Mutating a minibinder against a Nitrososphaera LIM domain protein

The target was a LIM zinc-binding domain-containing protein from Nitrososphaera, possibly a single domain of it.

Target sequence: MYLYRQVFSHLHIFGKKQVVNCAVCGKELGRHKYKPGEDWGIEGLLCGDCHIEKTREFMLKQEETPDICAMCGKEIMGDGHKPRWQWEMEQGALLCKLCFDKKDSDYNRKTNFCAICNSKLGLFYYHPKPAWHIEGNLCRKCWDSRNSKG

Starting binder, a helical design of 75 residues: NEREERRMRRRLLRFFYKVYGKDKNEFIEKYVQFHKDLYKKTGEKMNVPETLEDLRDSYGFSEEQLEYFRKLVKQ

Folding the sequences together gives this model.
């Protein structure tokens, strides 16, 4: 297997991971290396200690930046409202109370009432087929009726 | 205090998610390690129950992923 050792040695050179140094302190990076934030102005990877220091530095700068409602664009005073993940908004987005209440009301309507007959949905509700172009959810009766039409 | 802690946690989670959110297991590994290193440096402890709540409710992490998070915190 001498030929395979030479071939694998050659492949190791081309596939070998490069040793990288921290972009801030210059220390050789080990297993725990971190990407900088987008707006930090740092190219390359960071060691844990420098990453902690820069994370705190930039979080303190962001403390002075107001939170902005992801729907209306207005500054949020106090705590923002967390969208539900089912609403498919940008991850970590915040909403003002008015926008949250609108989204929550629409969500609750879709999850609590049949989109066809408006009857209250129980523990079991059914998703319309995509081809039906119906937004919301259906009771068993309306789902079965729609499905029977083909 | 409590409000400020929530705000900072939300911002930190958003930051880590922007960078690592494509791979939720990598996100978990990096976030937990960050807090372990922070604890060693400053004594600050992560609020694990509220963090798991945020991951479930705002980021849609599965119970399997939350259990992985808990496992790594214990190490």
């Amino acid at each position: 297997m001498y030929l395979y050792r030479q071939v694998f040695s050659h492949l190791h050179i081309f596939g070998k991971k490069q040793v990288v140094n921290c972009a801030v302190c210059g220390k050789e990076l080990g297993r725990h290396k971190y990407k900088p934030g987008e707006d930090w102005g740092i190219e390359g990877l960071l060691c844990g200690d420098c990453h902690i220091e820069k994370t705190r530095e930039f979080m303190l700068k962001q403390e002075e930046t107001p939170d902005i409602c992801a729907m209306c664009g207005k500054e949020i005073m106090g705590d923002g409202h967390k969208p539900r993940w089912q609403w498919e908004m940008e991850q970590g987005a915040l909403l003002c109370k008015l926008c949250f209440d609108k989204k929550d009301s629409d969500y609750n309507r879709k999850t609590n009432f049949c989109a066809i007959c408006n009857s209250k949905l129980g523990l079991f509700y059914y998703h319309p087929k995509p081809a039906w172009h119906i937004e919301g959810n259906l009771c068993r009766k309306c789902w079965d009726s729609r499905n029977s039409k083909g | 205090n409590e409000r400020e802690e929530r705000r900072m946690r939300r911002r930190l989670l958003r930051f880590f998610y922007k960078v690592y959110g494509k791979d939720k297991n990598e996100f978990i590994e990096k976030y937990v390690q960050f807090h372990k290193d922070l604890y060693k440096k400053t004594g600050e402890k992560m609020n694990v129950p509220e963090t798991l709540e945020d991951l479930r409710d705002s980021y849609g992490f599965s119970e399997e992923q939350l259990e992985y998070f808990r496992k790594l915190v214990k190490q």

The site combined an exposed, partly hydrophobic helix (target H51, I52, T55, M59), a loop running from H32 to W40, and a patch including acidic E63, D67 and D79. All structures and changes in binding described here were computed, and none was measured.

The first candidate was F34M, in the binder's second helix, where the phenylalanine lay against target H51, I52 and T55. It was predicted not to move binding appreciably. Methionine kept I52, and added packing and a backbone hydrogen bond with target Y34, which may have offset losing the ring.

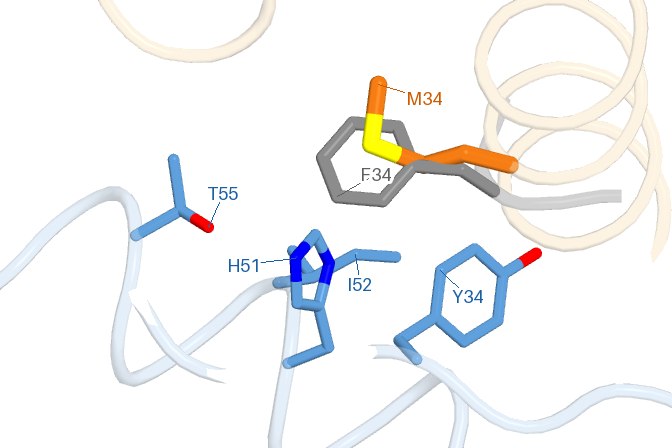
F34M beside target Y34, H51, I52 and T55, with the old side chain gray, the new one orange and target residues blue. Only one of the repeated predictions is pictured each time, with dashes for its possible hydrogen bonds; the text counts only contacts that most of the models share.

G60H changed a binder loop glycine that had no consistent contact with the target. Under this variant, the modelled interaction was essentially unaffected. Histidine found no lasting partner either.

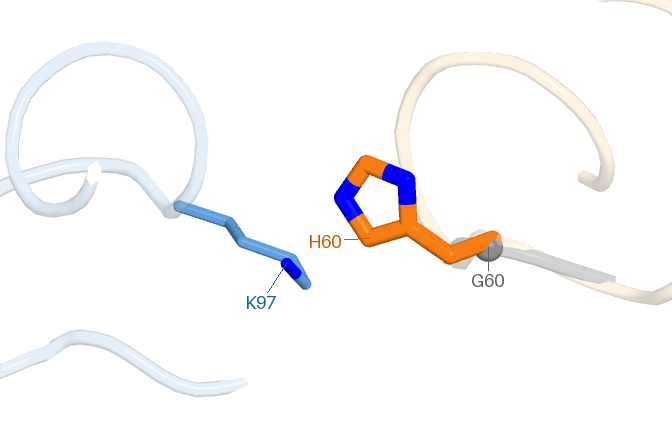
G60H near target K97, with the old binder laid onto the new pose.

R10M replaced a first-helix arginine that sat near the like charge of target K82. The takeaway was that predicted binding held steady. Methionine only grazed K82, so any repulsion it relieved was probably minor.

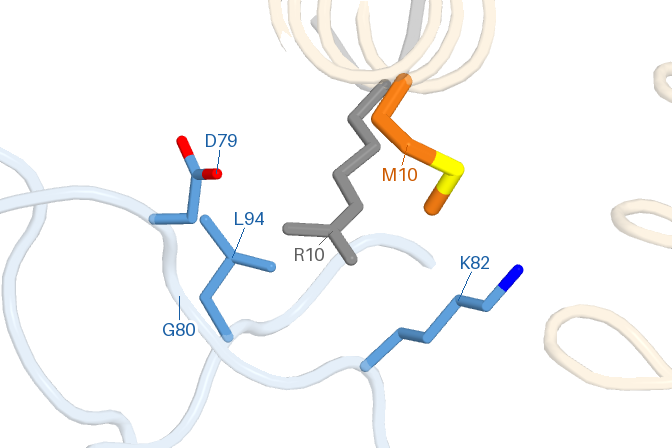
R10M with target D79, G80, K82 and L94.

F34V put a small, branched side chain in place of the ring on target H51, I52 and T55. For this binder, computed association was disfavored relative to the best design so far, still the starting one. No reliable binding pose emerged. Valine was probably too short to cover the surface that phenylalanine or methionine could reach.

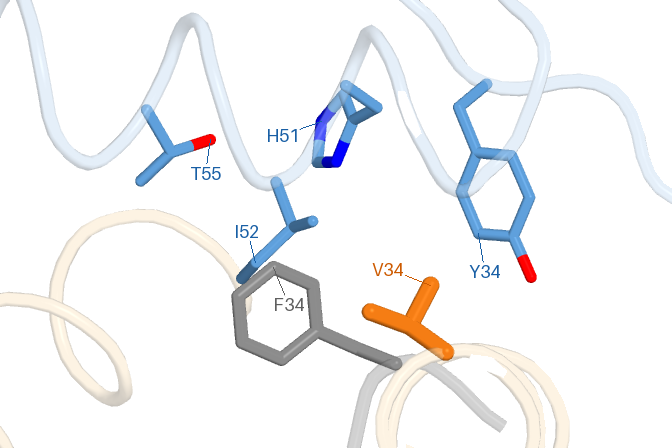
F34V with target Y34, H51, I52 and T55.

F16H exchanged the first-helix ring that rested on target H51. Predicted affinity stayed about level. Histidine also rested on H51, suggesting that a more polar ring could do the same job.

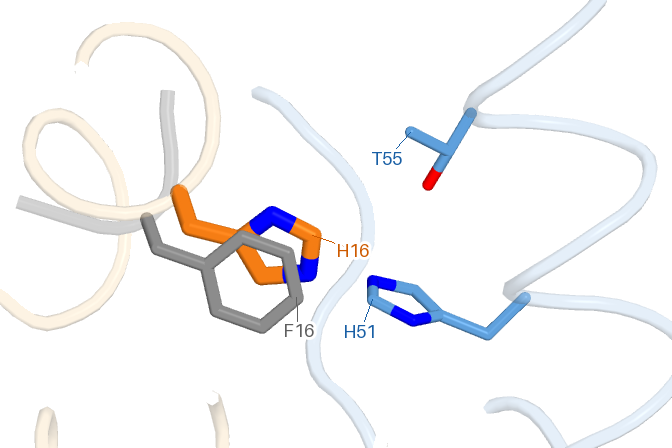
F16H with target H51 and T55.

V19R altered a first-helix valine in contact with target K35. It was predicted to impair binding, and the complex could not be modelled with confidence. A long, positive side chain beside a lysine plausibly brought both crowding and repulsion.

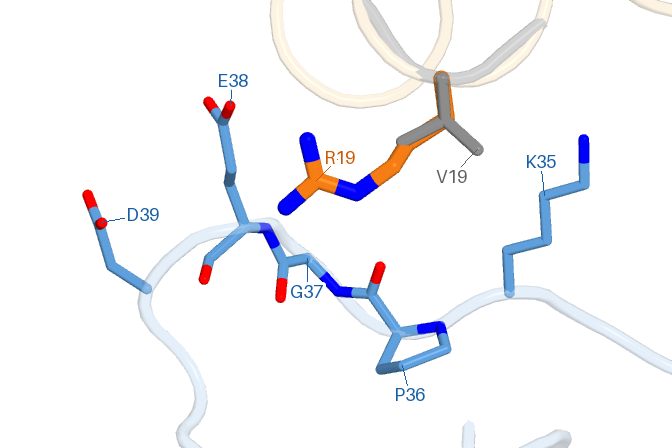
V19R laid onto the earlier pose, beside target K35 through D39.

Y20L replaced a binder tyrosine that lay along target K35 and hydrogen-bonded to its backbone. Under this variant, the modelled interaction was strongly disfavored, with no trustworthy pose. Leucine has neither the hydroxyl nor the flat ring, and either loss could have loosened the hold on this loop.

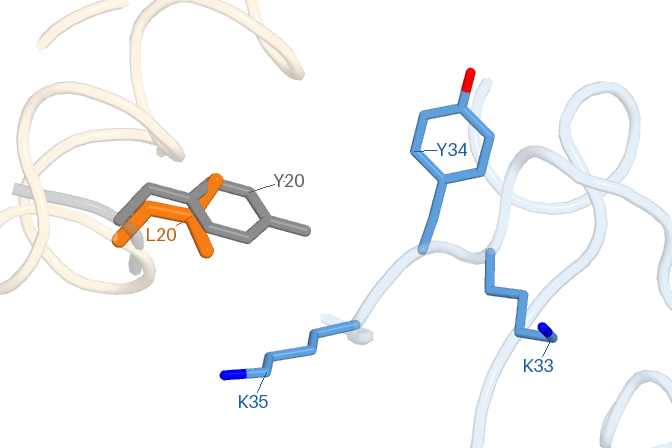
Y20L with target K33, Y34 and K35.

F15L changed the first-helix phenylalanine that touched target G37 and W40. Here predicted binding improved. Leucine kept W40 and met F58 in place of G37, perhaps settling better into this hydrophobic patch. F15L was carried forward as the best design so far.

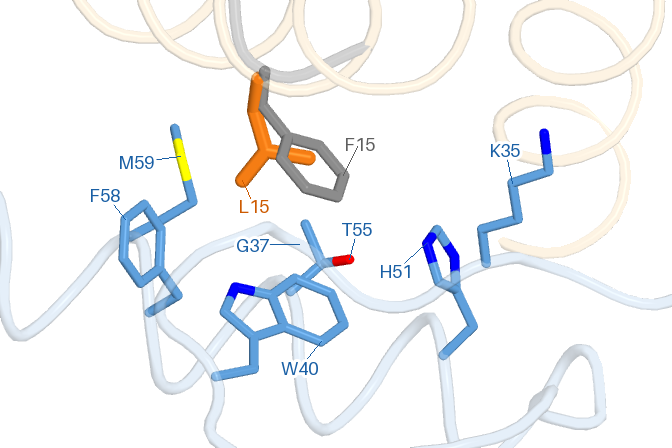
F15L with nearby target residues, including G37, W40 and F58.

E44D shortened a binder loop glutamate that formed a salt bridge with target R56. Computed association was on par with the best design so far. Aspartate made no lasting contact, and binder R3 also lost its bridge to target D79, so these exposed pairs seemed to contribute little.

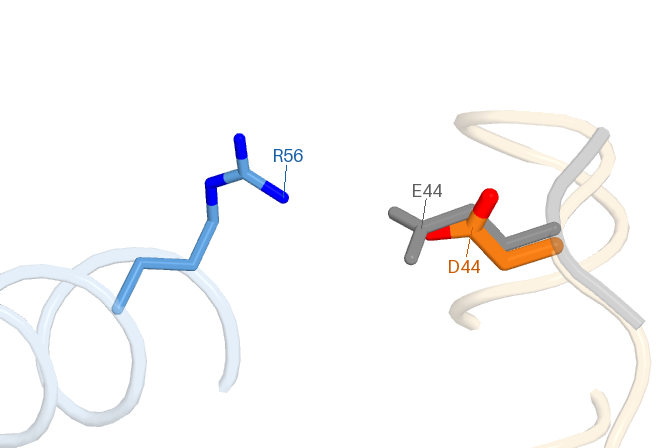
E44D with target R56.

Y17N swapped out a first-helix tyrosine that leaned on target Q91. Predicted affinity fell sharply, and the binder could not be placed reliably. Small, polar asparagine probably could not replace the ring's broad surface, and it also suits helices poorly.

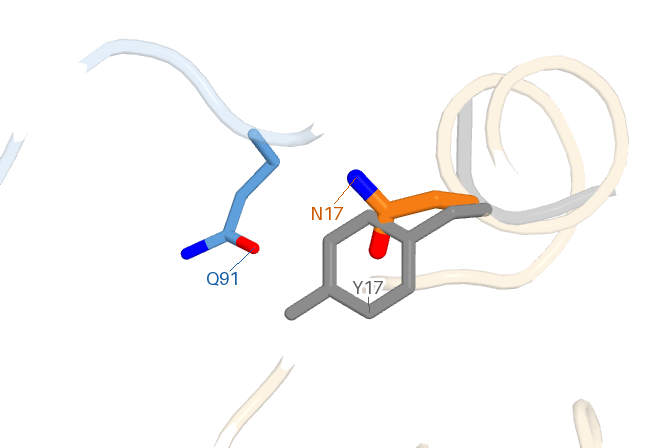
Y17N laid onto the earlier pose, near target Q91.

R56P changed an arginine in the binder's third helix that only brushed target W85. It was predicted to impair binding severely, leaving no dependable pose. So slight a contact hardly explained this, and proline more likely disrupted the helix.

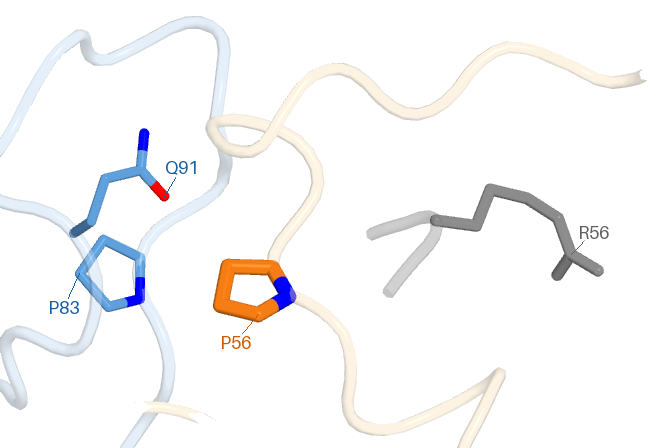
R56P laid onto the earlier pose, near target P83 and Q91.

F16S removed the binder ring lying on target H51. Under this variant, the modelled interaction was disfavored. Serine had no regular partner, and although binder L12 gained contact with target M59, the pairings of binder R7 with D67, R11 with M59 and L15 with F58 disappeared. Together with F16H, this suggested that the position needed a ring's bulk.

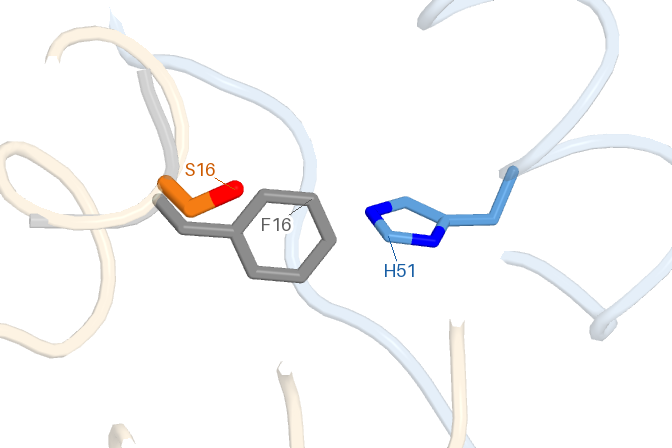
F16S with target H51.

F34M was next tried on the F15L design, where the ring still covered target H51, I52 and T55. This time predicted binding deteriorated. Methionine again engaged target Y34 but missed I52, and among other rearrangements binder L15 left target F58 and binder K41 lost its bridge to E53. Methionine appeared to be a marginal substitute whose success depended on the surrounding sequence.

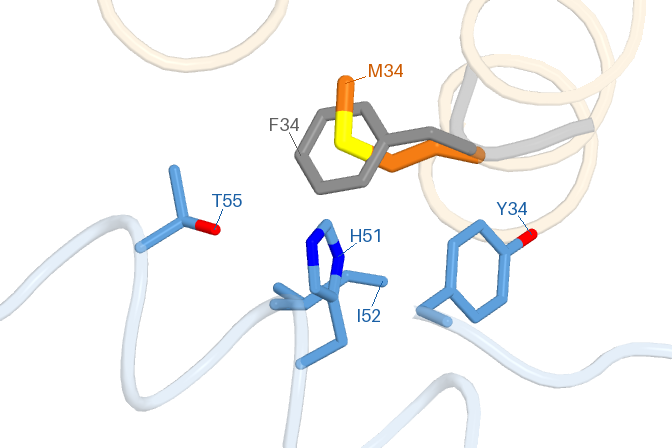
F34M in the F15L design, with target Y34, H51, I52 and T55.

E4R reversed the charge of a glutamate near the start of the first helix, close to the likewise negative target E63. Computed association was favored over the best design so far. Arginine formed a salt bridge with E63, while binder R7 and R11 gained hydrogen bonds to the backbone of target E63 and P66, although some contacts elsewhere were lost. Turning repulsion into attraction was the likely benefit. The best design so far became E4R/F15L.

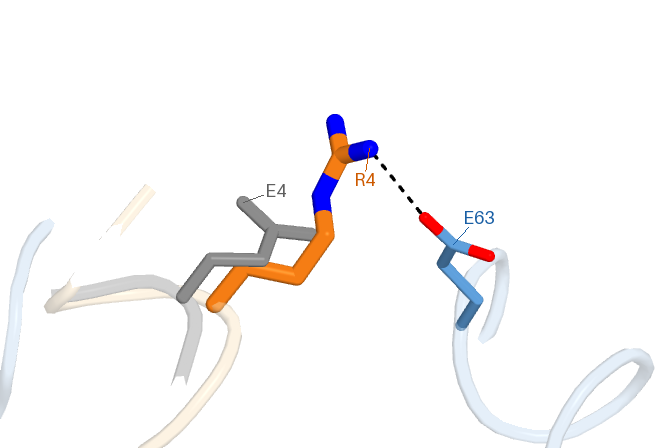
E4R with target E63.

M8F replaced a first-helix methionine that touched target M59 and E63. Predicted affinity rose. Phenylalanine sat on M59, binder R11 regained contact with that residue, and binder D54 packed against target K82, though R11's hydrogen bond to P66 was lost. A rigid ring probably covered the sulfur-containing side chain better than a flexible chain had. The mutation was kept, giving E4R/M8F/F15L.

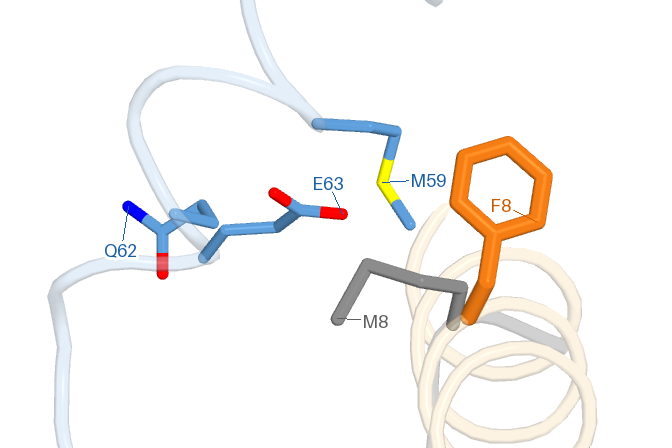
M8F with target M59, Q62 and E63.

G60R changed the binder loop glycine, which by then just skimmed target W85. It was predicted to impair binding greatly. Arginine found no stable partner and the binder shifted, separating its R3 from target D79, R14 from E90 and L15 from F58. Histidine had been tolerated here in the starting design, so the loss of glycine alone was an unlikely cause, and the contacts left the reason for the shift unclear.

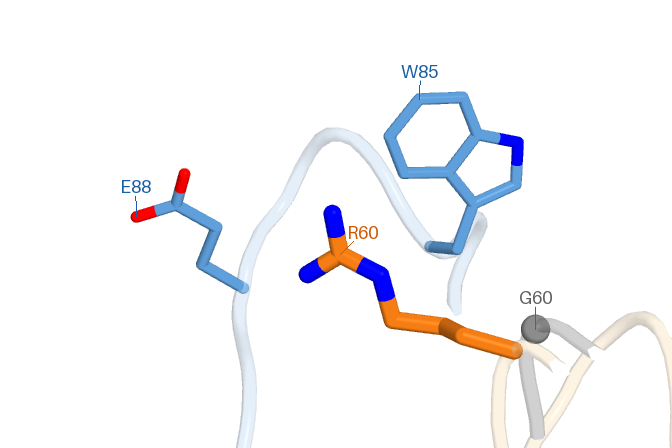
G60R with target W85 and E88.

L15F restored the original ring where binder leucine now touched target W40, F58 and M59. Under this variant, the modelled interaction was about unchanged. Phenylalanine kept those partners and added G37 and T55, while binder R11 left M59. Leucine's earlier advantage apparently did not persist alongside E4R/M8F, but with no clear gain from reverting, it stayed.

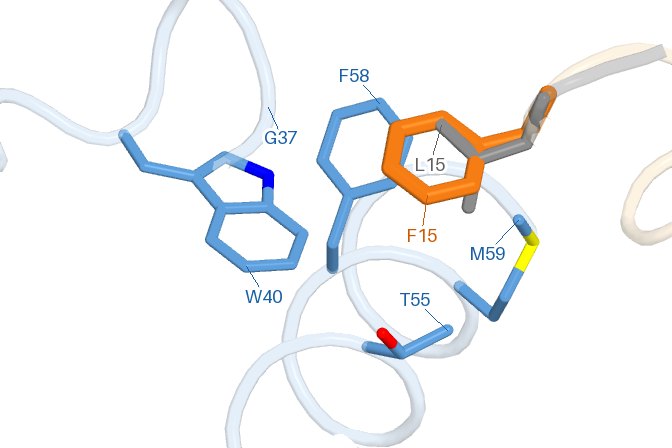
L15F with target G37, W40, T55, F58 and M59.

The best design overall was E4R/M8F/F15L, predicted to bind far better than the start, with a confidently modelled interface.

Final sequence: NERRERRFRRRLLRLFYKVYGKDKNEFIEKYVQFHKDLYKKTGEKMNVPETLEDLRDSYGFSEEQLEYFRKLVKQ

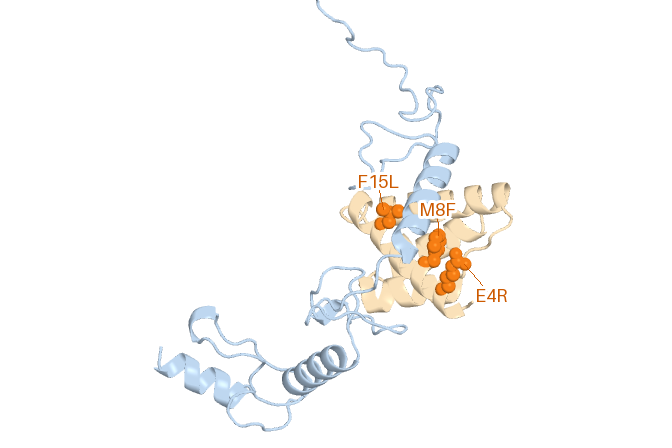
The final complex, with the target pale blue, the binder pale orange and the side chains that differ from the start shown as orange spheres.

For this target, the predictions favored a first helix offering positive charge to the acidic patch and hydrophobic bulk beside it. Arginine at binder position 4 paired with target E63, while R6, R7, R10 and R11 bridged to D79 or D67. Phenylalanine was preferred to methionine at position 8, over target M59, and either leucine or phenylalanine finally served at position 15, against W40 and F58.

The predictions also favored rings elsewhere in the binder: phenylalanine or histidine at 16 on target H51, tyrosine at 17 on Q91, tyrosine at 20 on K35 and its backbone, and phenylalanine at 34 across H51, I52 and T55. They argued against shrinking those side chains or trading them for non-aromatic ones, and against an acid at binder position 4, arginine at 19 or 60, and proline at 56 in the third helix. The binder's salt bridge from position 44 to target R56 appeared dispensable.